Interviewer: The target is POC1 centriolar protein homolog B from Clupeocephala, possibly just one domain of it.

Its sequence is: MASVLEDPTLERHFKGHKDAVTCADFNPNQKQLATGSVDKTLMIWNLAPKGRAFRFVGHQDAITGLQFSQSGGLVASSSKDRTVRLWTPSM

The starting design, a 92-residue minibinder, is: SILNSTSKVKEINGEEVIVMDVILDLEDYGVKSLEDVLNSPELVKKIKEEINEFISVVKKVIKKDEELRKMKFQITFILKAGDEKLKITKPL

This is the structural model for those sequences.
Amino acid sequence: MASVLEDPTLERHFKGHKDAVTCADFNPNQKQLATGSVDKTLMIWNLAPKGRAFRFVGHQDAITGLQFSQSGGLVASSSKDRTVRLWTPSM
Amino acid sequence: SILNSTSKVKEINGEEVIVMDVILDLEDYGVKSLEDVLNSPELVKKIKEEINEFISVVKKVIKKDEELRKMKFQITFILKAGDEKLKITKPL
Repeated sequence: MASVLEDPTLERHFKGHKDAVTCADFNPNQKQLATGSVDKTLMIWNLAPKGRAFRFVGHQDAITGLQFSQSGGLVASSSKDRTVRLWTPSM
Repeated sequence: SILNSTSKVKEINGEEVIVMDVILDLEDYGVKSLEDVLNSPELVKKIKEEINEFISVVKKVIKKDEELRKMKFQITFILKAGDEKLKITKPL
């Protein structure tokens, strides 16, 4: 059976990571997805059909967790570098 | 955007503690002095709500991490208004 149940658009949305994706969280506004990776970066994906993705660099080891704030104005990330970082997903 | 925040591990009394500093530049809200904030109950409320939101999201991400949830955590908020600074430290 061909991949009728897969969404090719979602695959393109994850293209920017260079290693396994370890965590994800949706913005409560349902318009953004955050993903974290073994490649030490997190990405914020705008889910509009031609939405942009933004890469955030700063962690020194694999991302282990992500959490949007309830308002959706903040993302917290945790890492094997034993730190937590705060990011604003809006540009 | 990246917030003005830092995080590092310190050892205190034989235990590792994650220490995080978060700088909140109140000039981003149009404030030039801490007195301006204290004279505006609406600004005080907004700043307190934002600090609580930072604490809440940090607690949630720590809780999901198998290693970090076992560690002690401390956050210092550094509120800047012009040349004035106020530090608020909260253990988690």

Where does the binder sit?

Designer: It lies across several target strands and their adjoining loops. There the target offers hydrophobic Leu74, Ala76, Val84 and Leu86, along with polar Thr64, Gln67, Ser69 and Ser71 and positively charged Arg82. All structures and changes in binding here are predictions, not measurements.

Interviewer: Each trial mutates the best design so far. What happens in the first, Lys70 to Asp?

Designer: Lys70 sits in a binder loop with no steady hold on the target. Predicted binding is about unchanged, so the starting design stays. Asp70 makes no lasting contact either, which probably explains why reversing the charge matters so little.

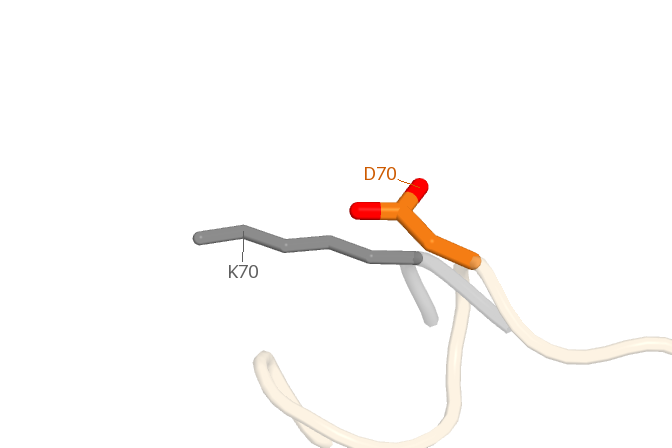
Lys70 to Asp, with the old side chain gray and the new one orange; target residues, blue in other close-ups, are too distant to draw. Here and below, any dashes link polar atoms that lie close in one sampled model; the text counts only contacts that most of the models share.

Interviewer: And Asp65 to Asn?

Designer: This loop aspartate hydrogen-bonds to target Thr64. Predicted affinity decreases. Asn65 keeps that bond, although binder Leu68 loses contact with target Ser78. The negative charge may help in a loop that runs near target Arg82.

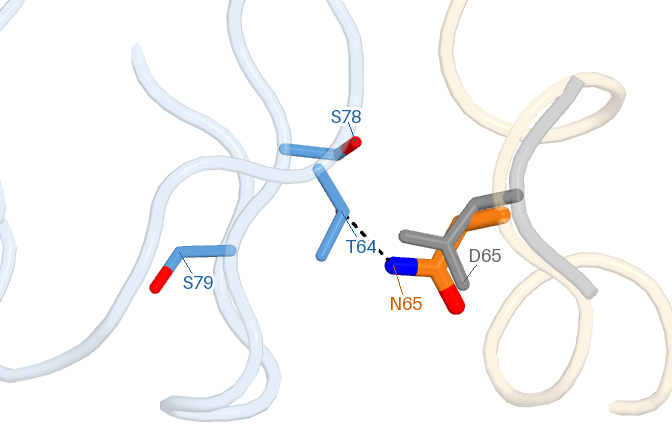
Asp65 to Asn, with target Thr64, Ser78 and Ser79.

Interviewer: What about Glu67 to Asp, in the same loop?

Designer: Glu67 forms a salt bridge with target Arg82. The prediction stays roughly level, and the mutation is not kept. The shorter Asp67 gives up the bridge and only grazes target Lys80, suggesting that this bridge contributes little.

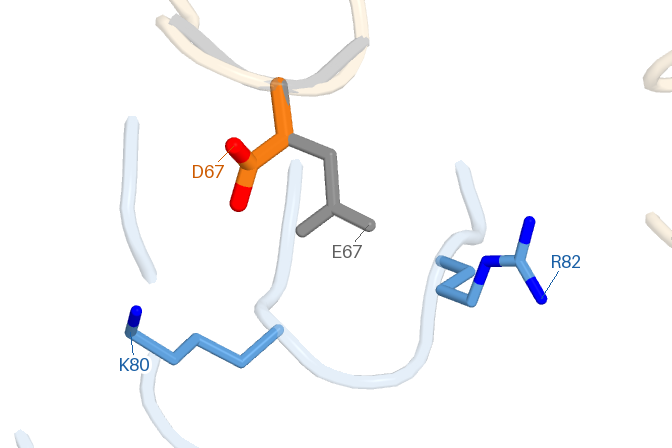
Glu67 to Asp, with target Lys80 and Arg82.

Interviewer: How does Glu16 to Phe fare?

Designer: Glu16, on the binder's second strand, also makes a salt bridge with target Arg82. The modelled interaction gets weaker. Phe16 finds no stable partner on the target, so a useful charge pair seems to be lost with nothing in return.

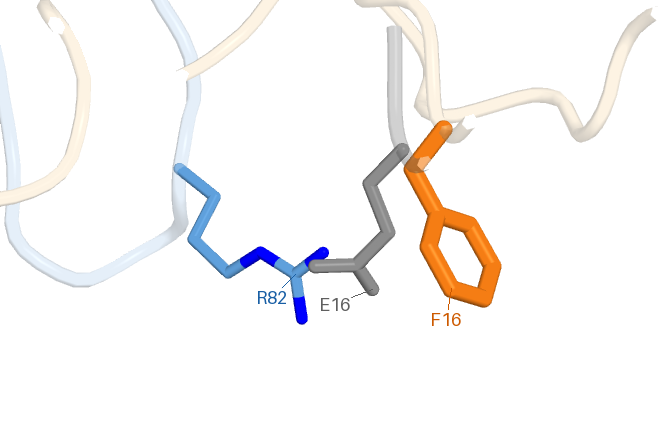
Glu16 to Phe, with target Arg82.

Interviewer: The next trial combines Glu53 to Pro with Glu67 to Arg.

Designer: Glu53, on the binder's second helix, hydrogen-bonds to target Ser69 and Ser71 and rests against Leu74, while Glu67 pairs with target Arg82. Predicted binding is greatly reduced, and the binder can no longer be placed with confidence. Proline may disrupt the helix and arginine may repel Arg82, but their effects cannot be separated.

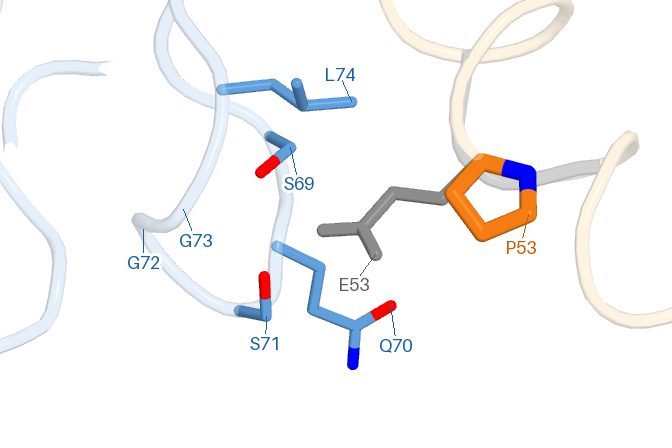
Glu53 to Pro, with the target loop from Ser69 to Leu74.

Interviewer: What does Leu3 to Ile do?

Designer: Leu3, in the binder's opening loop, lies against target Leu86 and Thr88. Predicted affinity increases, making this the best design so far. Ile3 keeps both contacts and also reaches target Leu74, so its branching probably fits the hydrophobic patch better. Elsewhere, binder Met71 gains contact with target Arg82, and binder Leu68 leaves target Ser78.

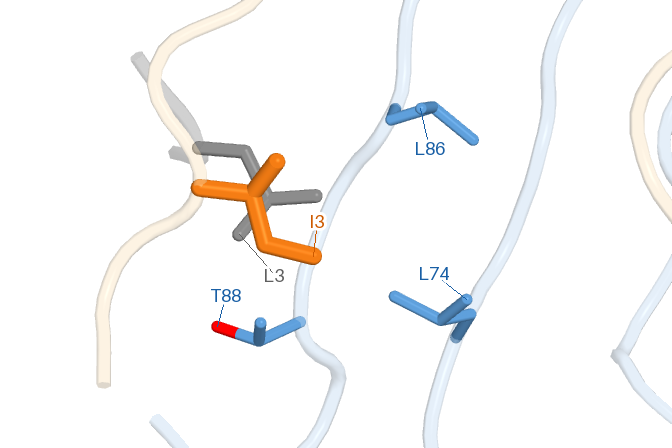
Leu3 to Ile, with target Leu74, Leu86 and Thr88.

Interviewer: With Ile3 carried forward, what about Glu53 to Ser plus Lys64 to Pro?

Designer: Glu53 bonds to target Ser69 and Ser71. Lys64, at the end of the same helix, hydrogen-bonds to target Gln67 and the backbone of Leu66. The pair comes out far behind in the prediction. Ser53 only brushes target Ser69 and Leu74, Pro64 has no steady contact, and binder Asp65 loses a bond to target Ser78. Losing polar anchors at two points along the helix is a plausible cause.

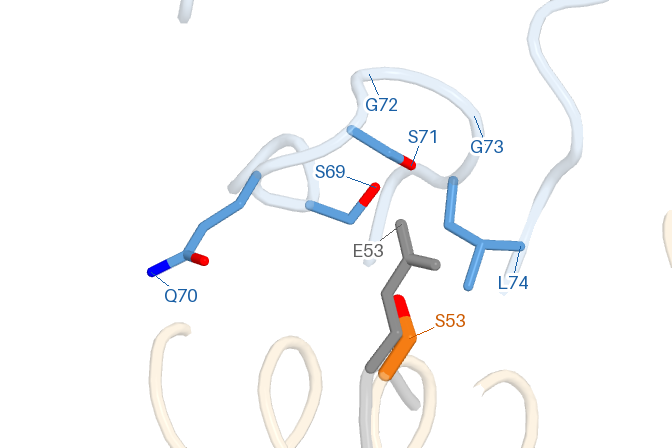
Glu53 to Ser, with target residues Ser69 through Leu74.

Interviewer: And Val57 to Ala together with Leu68 to Gly?

Designer: Val57, on that helix, nestles among target Gln67, Ser69, Leu74 and Ala76. Leu68, in the following loop, leans on target Arg82. The combination is computed to be highly unfavorable, with no reliable binding position from which to read contacts. Both mutations remove hydrophobic bulk, and either could be responsible.

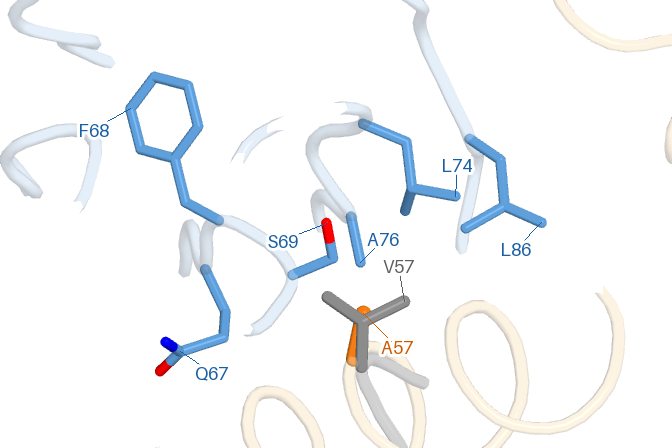
Val57 to Ala, with target Gln67, Phe68, Ser69, Leu74, Ala76 and Leu86.

Interviewer: Asp65 to Asn returns, now alongside Ile3. What happens?

Designer: In this design Asp65 hydrogen-bonds to both Thr64 and Ser78 of the target. Predicted binding is reduced again. Asn65 retains only the Thr64 bond, and binder Met71 slips off target Arg82. Both trials suggest that a carboxylate suits this spot better than a neutral amide.

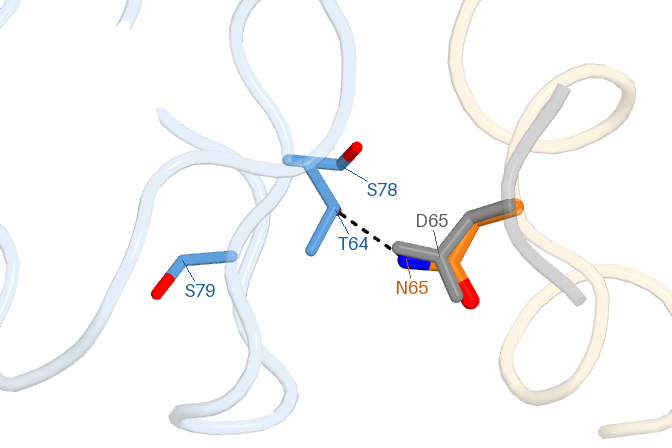
Asp65 to Asn in the Ile3 design, with target Thr64, Ser78 and Ser79.

Interviewer: How about Ile18 to Leu?

Designer: Ile18, on the second strand, just skims target Arg82. The modelled interaction gets stronger, and Leu18 joins the best design so far. It touches target Arg82 and Val84 only lightly. Binder Ser1 gains a hydrogen bond to target Thr88, and binder Ile62 meets target Val84, while binder Met71 and Phe73 lose their packing against Arg82 and Val84, respectively. The interface may settle differently, but the contacts offer no clear explanation.

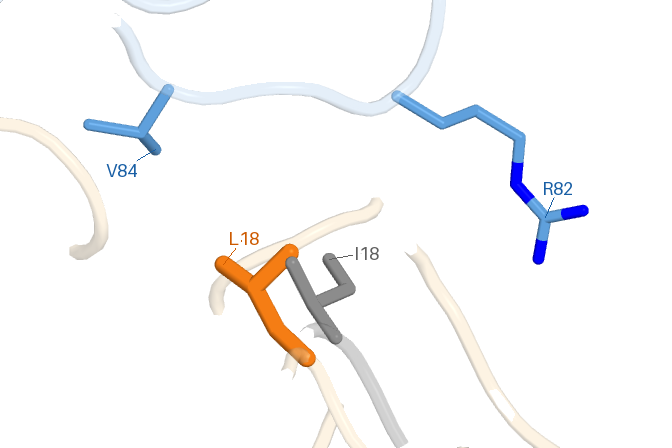
Ile18 to Leu, with target Arg82 and Val84.

Interviewer: What follows from Leu68 to Lys with Met71 to Leu?

Designer: Both are loop residues near target Arg82, Leu68 pressed against it and Met71 hardly touching. Predicted affinity decreases. Lys68 reaches target Ser78, Arg82, Thr83 and Val84 and bonds to the Ser79 backbone, while Leu71 has no steady contact. Binder Leu18 gains packing against target Val84, but binder Val58 and Val61 lose theirs, and Ser1 loses its added bond. The lysine may crowd the helix away from Val84, though neither mutation is tested alone.

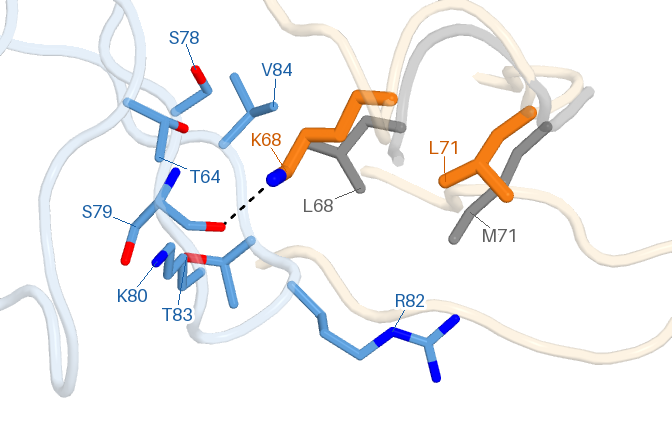
Leu68 to Lys and Met71 to Leu, with target residues including Ser78, Ser79, Arg82 and Val84.

Interviewer: And Val9 to Asp?

Designer: Val9, on the first strand, rests against target Arg82. The mutation is computed to be unfavorable. Asp9 scarcely reaches the arginine and forms no salt bridge. Binder Ser1 also loses a bond to target Thr88, and Ile3 its contact with target Trp87. Nonpolar packing seems more useful here than an opposite charge.

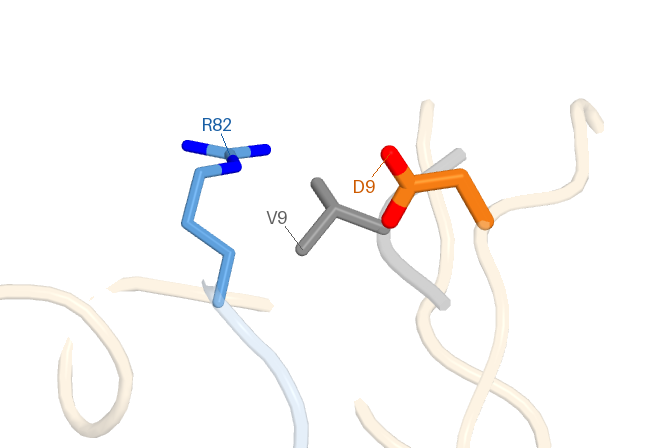
Val9 to Asp, with target Arg82.

Interviewer: What about Val22 to Ala?

Designer: Val22, on the second strand, has only a glancing contact with target Leu86. The variant comes out behind in the prediction. Ala22 loses even that touch. So small a change hardly explains the result, and valine may also support the binder's own fold.

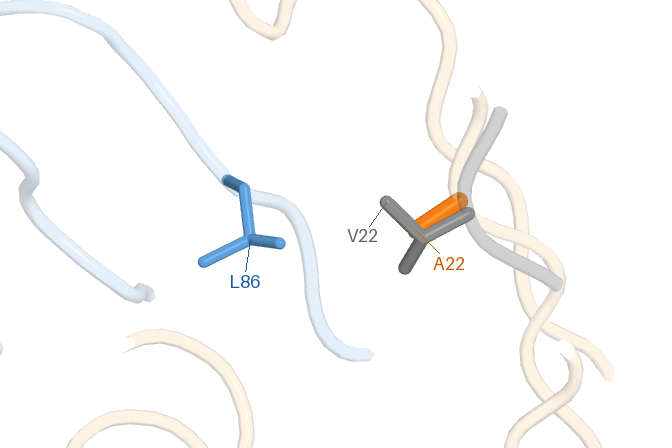
Val22 to Ala, with target Leu86.

Interviewer: Next are Ser1 to Ala and Leu68 to Ser, together.

Designer: Ser1, at the binder's tip, hydrogen-bonds to target Thr88, and Leu68 lies against target Arg82. The modelled interaction gets much weaker. Ala1 still holds Thr88 through its backbone, while Ser68 merely grazes target Ser78. Binder Leu18 picks up target Thr83, but binder Val58, Val61 and Ile62 all lose target Val84. That pattern casts suspicion on position 68 without isolating it.

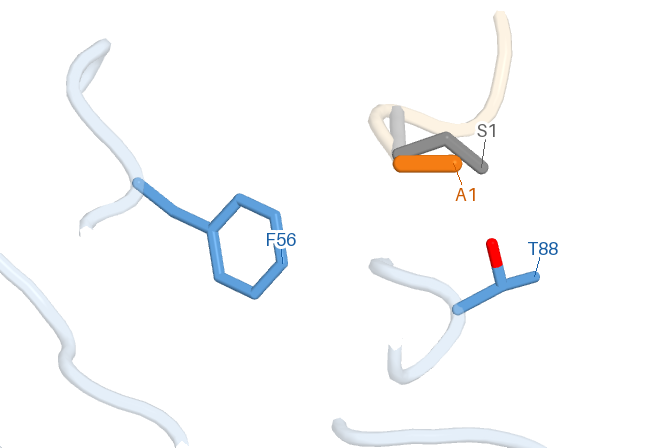
Ser1 to Ala, with target Phe56 and Thr88.

Interviewer: How does Glu53 to Lys with Leu68 to Glu turn out?

Designer: Glu53 holds target Ser69 and Ser71 and touches Leu74, while Leu68 contacts target Arg82. Predicted affinity decreases sharply, and the binder's placement is too uncertain to describe. Lysine cannot accept hydrogen bonds as glutamate does, and Glu68 puts a charge in place of a hydrophobic side chain. Either or both may matter.

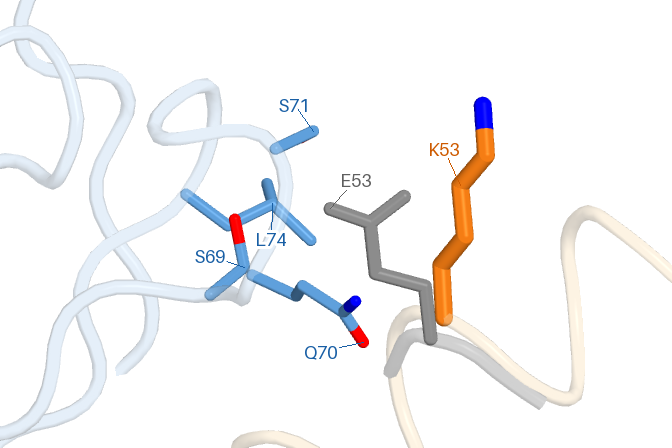
Glu53 to Lys, with target Ser69, Gln70, Ser71 and Leu74.

Interviewer: And Leu24 to Ile with Phe54 to His?

Designer: Leu24, on the second strand, has no regular target contact. Phe54, on the second helix, sits against target Leu74 and Leu86. Predicted binding is improved, and both mutations are kept. Ile24 remains off the interface, and His54 retains only Leu74. Binder Ser1 loses a bond to target Thr88, and Asp65 its packing against target Ser78. These losses don't explain the gain, and neither mutation can take sole credit.

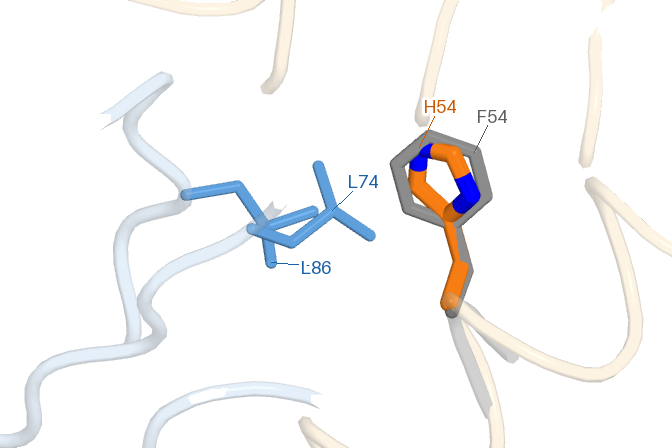
Phe54 to His, with target Leu74 and Leu86.

Interviewer: What does Glu67 to Asp do in this design?

Designer: Here Glu67 both lies along target Arg82 and forms a salt bridge with it. Predicted binding is essentially unchanged, so Glu67 stays. Asp67 keeps the bridge without the packing, and binder Glu53 gains a bond to the backbone of target Ser71. Either acid appears to serve.

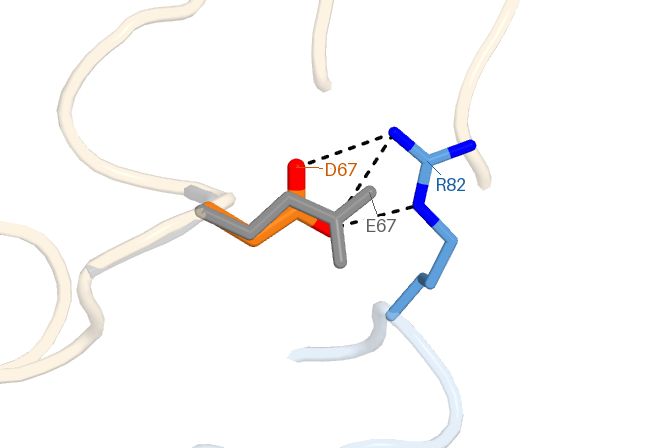
Glu67 to Asp, with target Arg82.

Interviewer: Which design is best overall?

Designer: The one carrying Leu3 to Ile, Ile18 to Leu, Leu24 to Ile and Phe54 to His. It comes out far ahead of the start in the prediction, with a confidently modelled interface.

Its sequence is: SIINSTSKVKEINGEEVLVMDVIIDLEDYGVKSLEDVLNSPELVKKIKEEINEHISVVKKVIKKDEELRKMKFQITFILKAGDEKLKITKPL

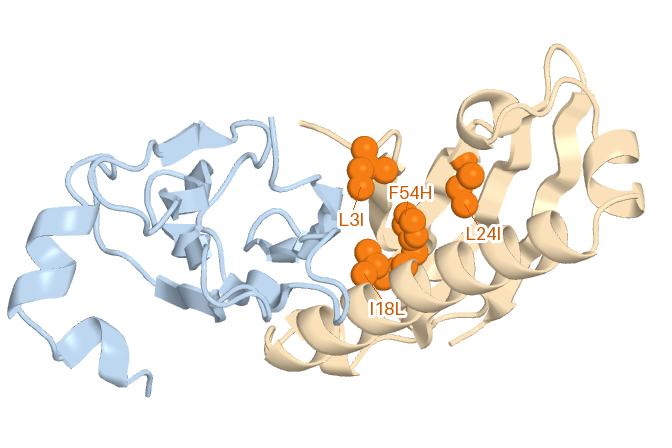
The final complex, with the target pale blue, the binder pale orange and the side chains that differ from the start as orange spheres.

Interviewer: So what does this target want from a binder?

Designer: The predictions favor hydrophobic cover for target Leu74, Ala76, Val84 and Leu86. Binder Ile3, Met20, Val57, Val58 and Val61 supply it, though of these only position 3 is tested alone, with isoleucine preferred to leucine. At the fringe, they favor leucine at 18 and valine at 22. His54 is supported only in combination with Ile24.

Around that core, the favored design has polar anchors: Glu53 for target Ser69 and Ser71, Lys64 for target Leu66 and Gln67, and Asp65 for target Thr64. Binder positions 1 and 3 add backbone bonds to target Thr88 and Leu86. Target Arg82 is met by an acid at 16, either acid at 67, and nonpolar side chains at 9 and 68.

The predictions argue against Asn65, Phe16, Asp9 and Ala22 in the binder. They also disfavor every tested pair that puts proline in the second helix or replaces Glu53, Val57 or Leu68, although each mutation's share remains unknown.